Q: The target is the DUF4878 domain-containing protein from Methanofollis fontis.

Target sequence: MNEDAIWDLLSADAQSKESKDSIYNTIYGIYSQGTKPYDYEITNIDETGAKAIVYVSIKSKVQGYKITSDLEVPFVFEDETWKIDDFVVLI

Starting nanobody, numbered sequentially: QVQLQESGGGLVQPGGSLRLSCAASGSISNFVRMGWYRQAPGKQRELVAAINIGGNTMYADSVKGRFTISRDNAKNTVYLQMNSLKPEDTAVYYCTAYDFRSGVLYWGQGTQVTVSS

Modelled complex:
């Protein structure tokens, strides 16, 4: 189940701000139907100590048209791996 | 509750510019994404542009490079600067806001943009 895997990718701080139900609602809400990613590019990475911001450009197909999303994804290094430090910025 | 008020639509010649505004009021603290959809007669509604609370943007490829979305958090207002307008941009433009906690997508009543000689 992709929801549990996504939860485990979140930092402790990001988990404290969200619930699994909120994440599940987002996965199965308006953004999961009809939007199909087909390409991405990491355009920059700003890393400072145990924190990083990864800049990603994502190309997606929607019924009848294409979109480009430009994301700044915050990461923190914890528990010996990089975790996503804020979920709401991805939506 | 939540109200979205669009403004700035109208009639403009090809190559011209318009700036749309959408002011949000009510219970808006959980808005993580605001943006614009458009619908032309006989066509499906499509996303034009969106901006989330972190400043991340999304554009339909048909408008990228010509339209710019921005957000003023102090005024709870989202703007769409529309440059190099084409007749194909003629549509009703709807402001939207997504409330992450409730899962509700809010819609404005729409504003007409007409690009014609």
């Amino acid at each position: 189940m992709n929801e549990d895997a996504i939860w485990d990718l979140l930092s402790a701080d990001a988990q404290s701000k969200e619930s699994k139900d909120s994440i599940y609602n987002t996965i199965y809400g308006i953004y999961s139907q009809g939007t199909k990613p087909y390409d991405y590019e990491i355009t920059n990475i700003d890393e400072t100590g145990a924190k990083a911001i990864v800049y990603v450009s994502i190309k997606s197909k929607v019924q009848g048209y294409k979109i480009t999303s430009d994301l700044e994804v915050p990461f923190v290094f914890e528990d010996e791996t990089w975790k996503i430090d804020d979920f709401v910025v991805l939506i | 509750q939540v109200q979205l008020q669009e403004s700035g639509g109208g009639l403009v010649q090809p190559g011209g510019s318009l700036r749309l505004s959408c002011a949000a009021s009510g219970s808006i603290s959980n808005f993580v994404r605001m943006g614009w959809y458009r619908q032309a007669p006989g066509k499906q509604r499509e996303l034009v542009a969106a901006i989330n609370i972190g400043g991340n943007t999304m554009y339909a490829d048909s408008v990228k490079g010509r339209f710019t979305i921005s957000r003023d958090n102090a005024k709870n207002t989202v703007y769409l600067q529309m440059n190099s307008l084409k007749p194909e941009d003629t549509a009703v433009y709807y402001c939207t806001a997504y409330d992450f906690r409730s899962g509700v997508l809010y819609w404005g009543q729409g504003t007409q943009v007409t690009v014609s000689s």

A: All structures here are computer models, and the effects on binding are predicted from them, not measured.

Q: What does M58Y in the nanobody's CDR2 do to the predicted strength of the complex?

A: It weakens it greatly. M58 rests against target I67 and S69, whereas the tyrosine variant has no reliable pose. A rigid ring may fit poorly beside this target strand.

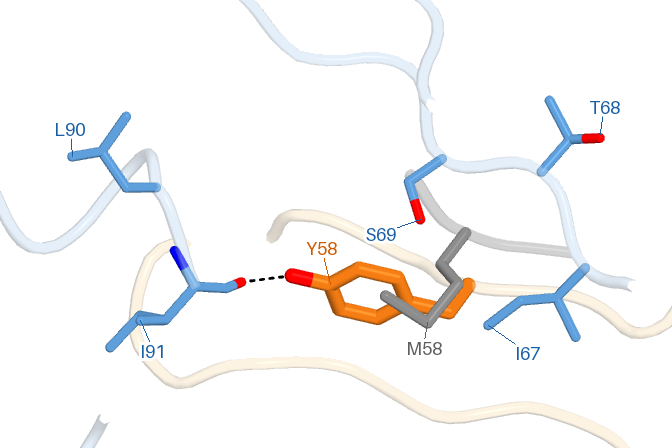
M58Y near target I67, T68 and S69, with the old side chain gray, the new one orange and target residues blue. Each close-up shows one of several predicted models, with close polar atoms joined by dashes; the text goes by what most predictions agree on, which may be fewer bonds.

Q: Does Y59S, next door, give the target a stronger partner?

A: No, a predicted equivalent, so the starting sequence stays. Tyrosine and serine both hydrogen-bond to target T68 backbone to backbone, which suggests the ring is dispensable.

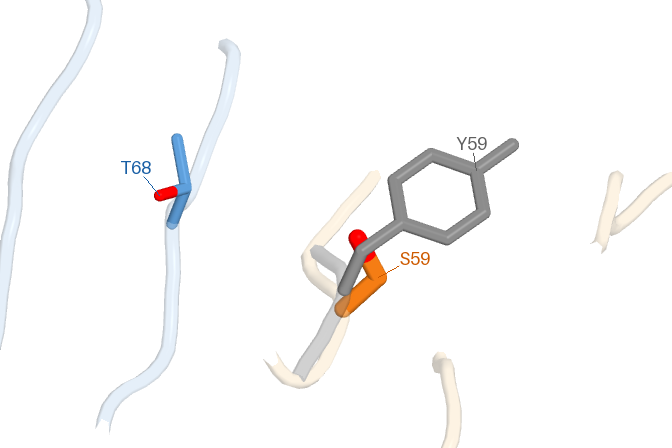
Y59S beside target T68.

Q: Is Y59R predicted to be an improvement?

A: Yes, and it becomes the parent sequence. Arginine keeps the backbone pairing, adds a hydrogen bond to target T68's backbone and takes over a salt bridge to target D70 from binder K64. Since serine makes no difference, the long, positive side chain probably supplies the gain.

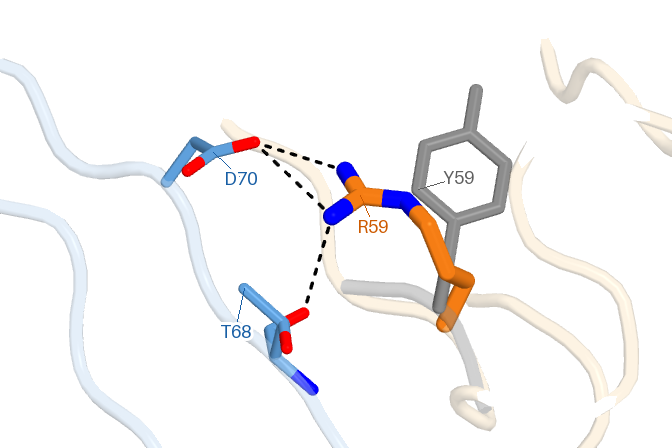
Y59R with target T68 and D70.

Q: Should I prioritize N52K in CDR2?

A: No, predicted binding falls sharply. N52 nestles against target V89 and hydrogen-bonds to its backbone. Lysine yields no dependable pose, perhaps because it cannot reproduce that short-range polar fit.

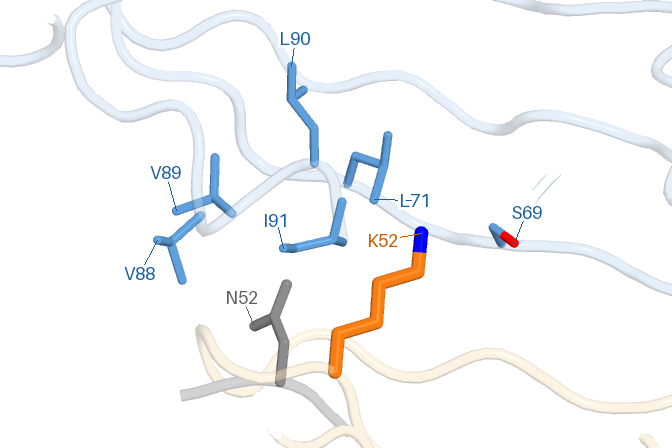
N52K near target V88, V89 and I91.

Q: Is N30R in CDR1 likely to harm binding?

A: No, it is likely neutral and is not kept this round. N30 has no steady contact, while arginine reaches target V88 and forms salt bridges with target E18 and D86. Repulsion from nearby target K17 may cancel the benefit.

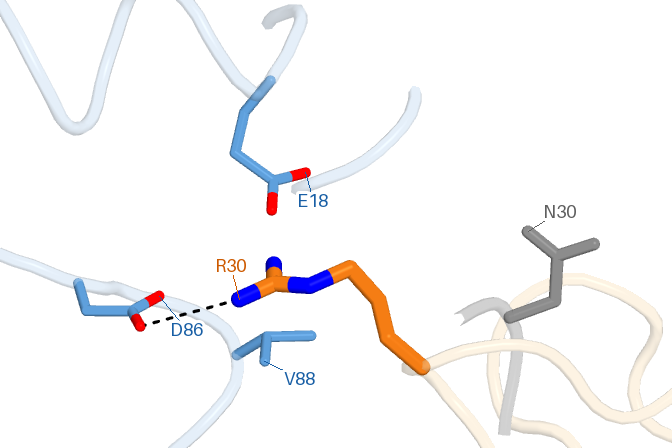
N30R with target E18, D86 and V88.

Q: What does R33T in CDR1 do to the complex?

A: Nothing notable is predicted, so R33 stays. Its hydrogen bond to target I91's backbone gives way to a glancing contact, apparently at little cost.

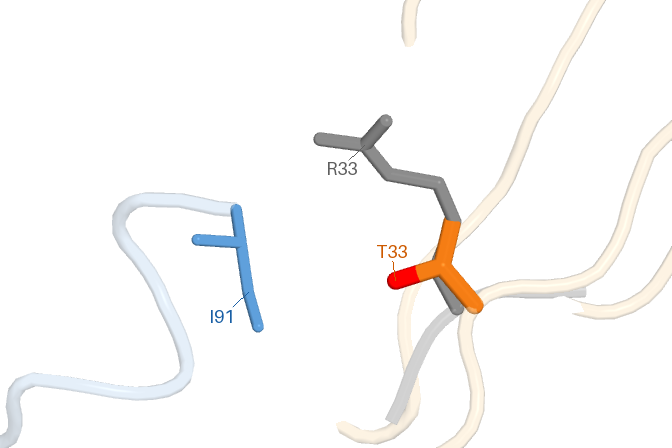
R33T beside target I91.

Q: Does N56R in CDR2 make a stronger partner than the parent sequence?

A: No, a much weaker one in the model. N56 lies against target L71 and hydrogen-bonds to the target backbone at E72 and V89. Arginine leaves the pose uncertain, suggesting that this spot suits a compact amide.

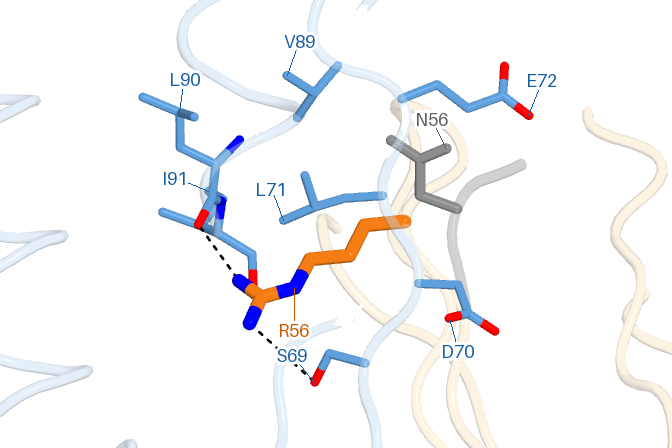
N56R near target L71, E72 and V89.

Q: Is G54R, also in CDR2, a predicted improvement?

A: Yes, and it joins the parent sequence. Glycine only grazes target V89. Arginine lies across target V88 and V89 and forms a salt bridge with target D86, while binder F31 gains contacts too. A greasy stem with a positive tip seems well matched to valines bordered by an acid.

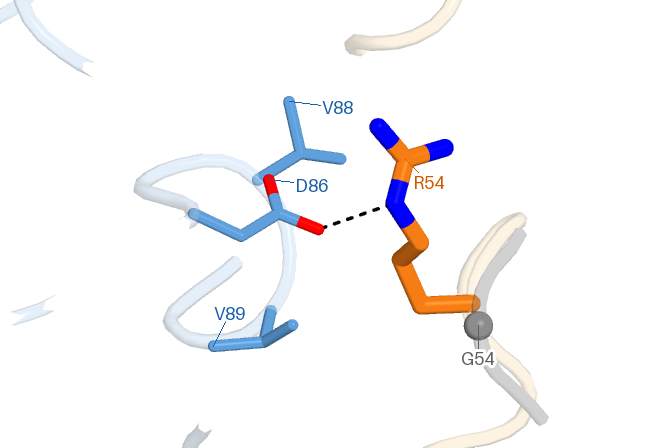
G54R with target D86, V88 and V89.

Q: Should I prioritize R101S in CDR3?

A: There is no particular reason to, as predicted binding is unchanged. In this parent sequence R101 merely brushes target E18, S22 and N25, so little seems lost when serine brushes only N25. R101 stays.

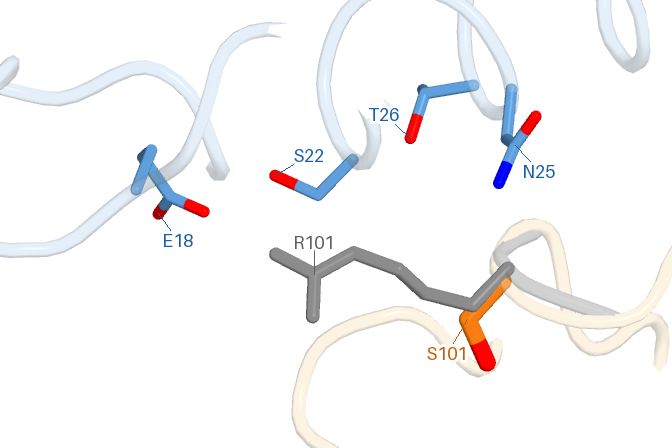
R101S near target E18, S22 and N25.

Q: Is N30R+M58A likely to be harmful?

A: No, it is likely beneficial, and both mutations are carried forward. N30 by now touches target V88; arginine keeps that contact, adding a salt bridge to target E18 and a hydrogen bond to target K17's backbone. Alanine meets target S69 as methionine does. N30R alone was neutral on an earlier parent sequence and M58A is untested alone, so the credit cannot be divided.

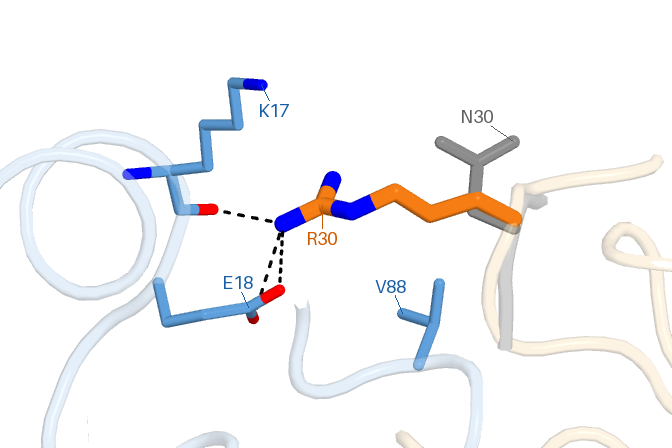
N30R with target K17, E18 and V88.

Q: What does R30S+A58K do to predicted strength?

A: It lowers it greatly. Serine loses R30's hold on target K17, E18 and V88, and neighboring binder F31 leaves target S22 and V88. Lysine still meets target S69, but binder R59 loses a hydrogen bond to target T68. Either mutation could be responsible.

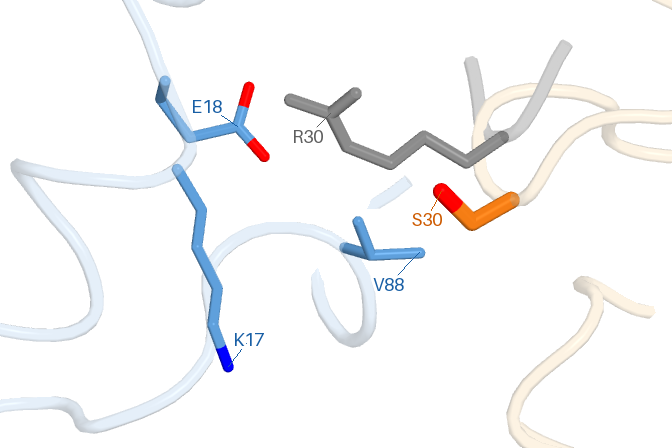
R30S near target K17, E18 and V88.

Q: Does R30G+R54V give the target a stronger partner?

A: No, a far weaker one is predicted. Glycine makes no lasting contact, and valine retains only target V89. The salt bridges to target E18 and D86 both disappear, a plausible cause, though their shares are unknown.

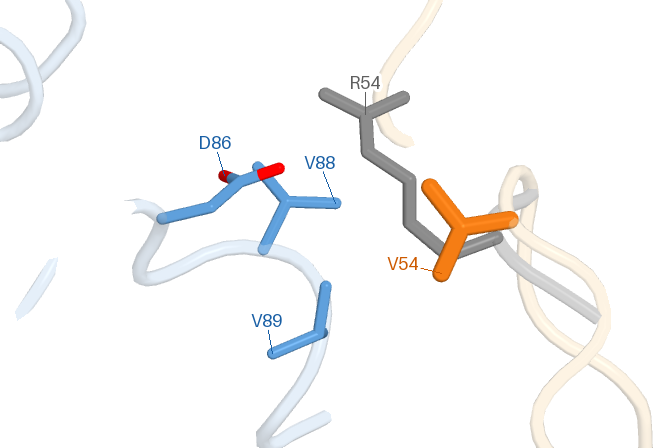
R54V near target D86, V88 and V89.

Q: Is Y98F+G103N in CDR3 expected to improve on the parent sequence?

A: Yes, and both are adopted. Phenylalanine keeps tyrosine's contact with target Q33 and adds target G29. Asparagine hydrogen-bonds to target N25's backbone, where glycine has no steady partner. Together they plausibly seat the loop better on this helix, but neither is tested alone.

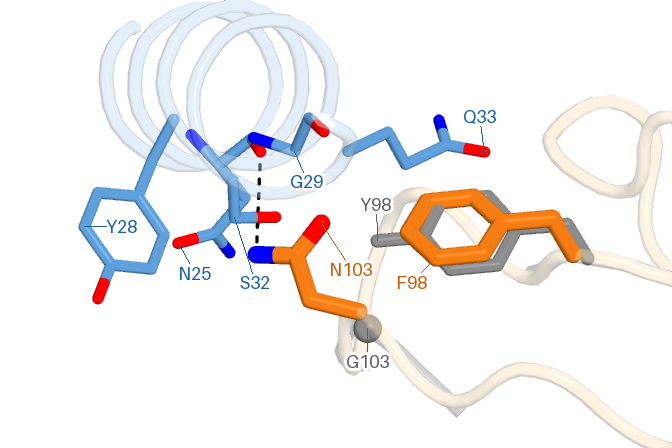
Y98F+G103N with target N25, G29 and Q33.

Q: Should I prioritize N56Y+R59Y?

A: No, predicted binding drops steeply, and no trustworthy pose emerges. The pair replaces N56, which meets target L71 and E72, and R59, which bridges to target D70. Earlier designs dock with Y59, so suspicion falls on crowding at 56, consistent with N56R.

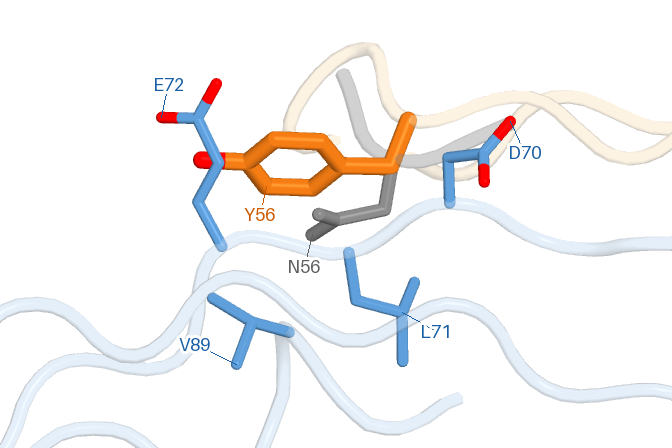
N56Y near target D70, L71 and E72.

Q: Is R54G+R59Y likely to harm binding?

A: Yes, it is likely very harmful. Glycine gives up target D86 and V88, and tyrosine keeps only the backbone pairing with target T68. Binder R30 and K64 pick up the salt bridges to target D86 and D70, but apparently cannot compensate for undoing two earlier gains.

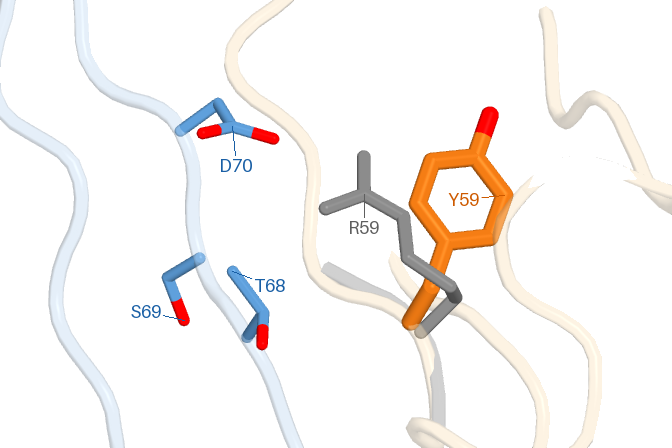
R59Y with target T68, S69 and D70.

Q: What does F98I+F100V in CDR3 do to the complex?

A: It is predicted to weaken it. Isoleucine keeps target Q33 but loses target G29. Valine keeps target I30 and I91 but loses target T26 and G29. Flat rings probably cover the helix around this glycine better than short, branched side chains do.

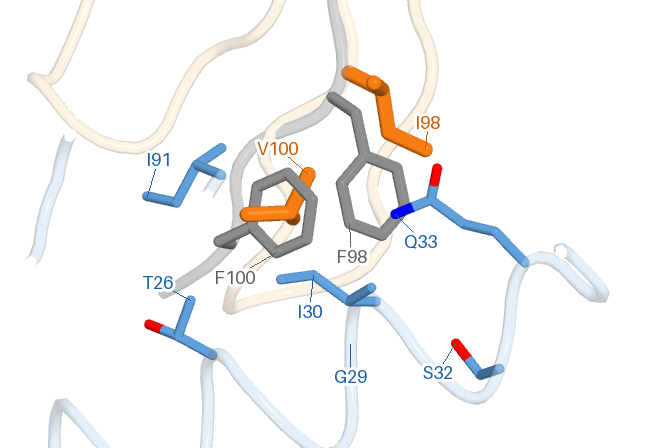
F98I+F100V with target T26, G29, I30, Q33 and I91.

Q: Does R30W make a stronger partner?

A: No, a much weaker one by prediction. Tryptophan touches target V88 and I91 but forfeits the bonds to target K17 and E18, while binder F31 and N52 also lose contacts. Hydrophobic bulk appears to be no substitute for arginine's polar tip here.

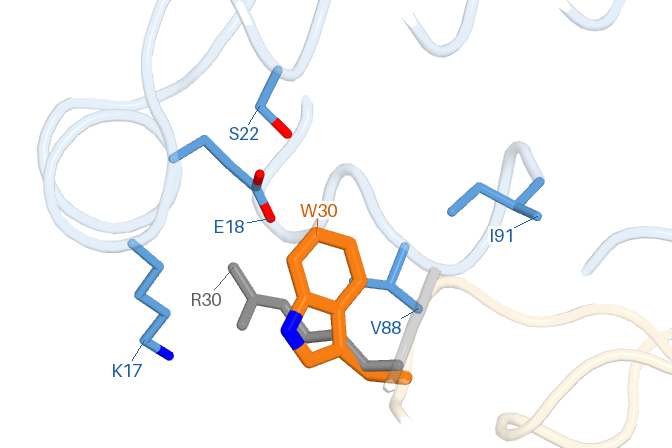
R30W near target K17, E18, V88 and I91.

Q: Is N52S+F100I a predicted improvement?

A: No, a large step backward. N52 hydrogen-bonds to the target backbone at V88, V89 and I91, whereas serine only skims I91. Isoleucine keeps target I91 but loses F100's helix contacts with target T26, G29 and I30. Both losses could matter.

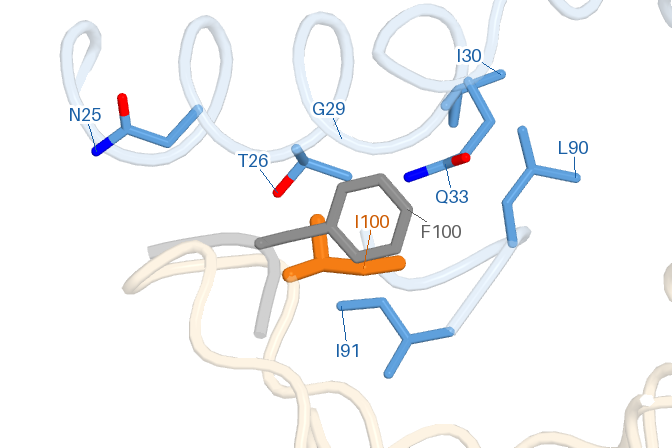
F100I near target T26, G29, I30 and I91.

Q: Should I prioritize A58N?

A: No, predicted binding falls a long way. Asparagine meets target S69 just as alanine does, so the local contacts do not explain it. Elsewhere, binder R30 and N52 lose hydrogen bonds to target K17 and V89, which may signal a shifted pose.

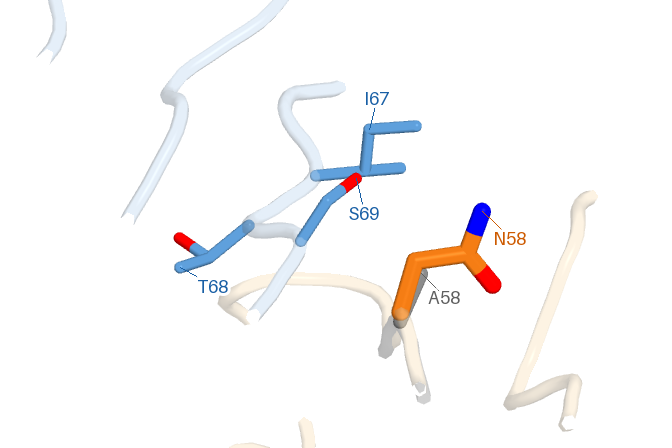
A58N beside target I67, T68 and S69.

Q: Which design is best overall?

A: It is the parent sequence carrying N30R+G54R+M58A+Y59R+Y98F+G103N, predicted to bind far better than the start, with a confidently modelled interface.

Final sequence: QVQLQESGGGLVQPGGSLRLSCAASGSISRFVRMGWYRQAPGKQRELVAAINIRGNTARADSVKGRFTISRDNAKNTVYLQMNSLKPEDTAVYYCTAFDFRSNVLYWGQGTQVTVSS

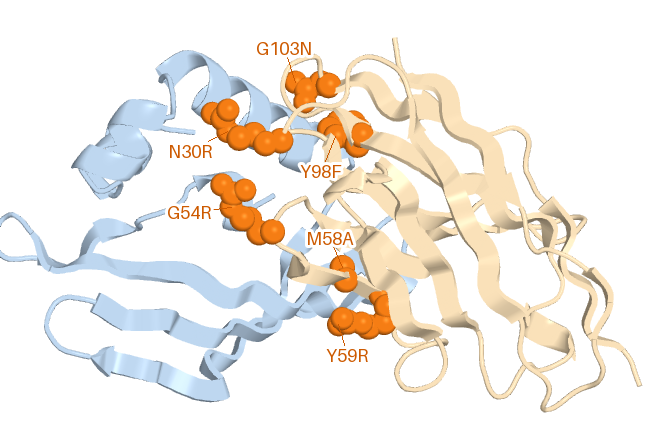
The final complex, with the target pale blue, the binder pale orange and side chains that differ from the start as orange spheres.

Q: What does this target want from a binder?

A: The predictions favor backbone pairing of binder T57, R59 and D61 with the target strand at D70, T68 and K66. Around it they favor arginines at binder 54 and 59, reaching target D86 and D70, and, in the later designs, at 30, reaching target E18. Asparagines at binder 52 and 56 suit the exposed target backbone, and alanine or methionine is accommodated at 58.

Against the target helix, they favor phenylalanines at binder 98 and 100 and asparagine at 103, although that evidence comes from paired mutations. Binder 33 and 101 each tolerate a small polar replacement.

They disfavor lysine at 52, arginine at 56, tyrosine or asparagine at 58 and tryptophan at 30. Designs that strip out the arginines at 30, 54 or 59, or trade the CDR3 rings for branched side chains, are also predicted to bind less well.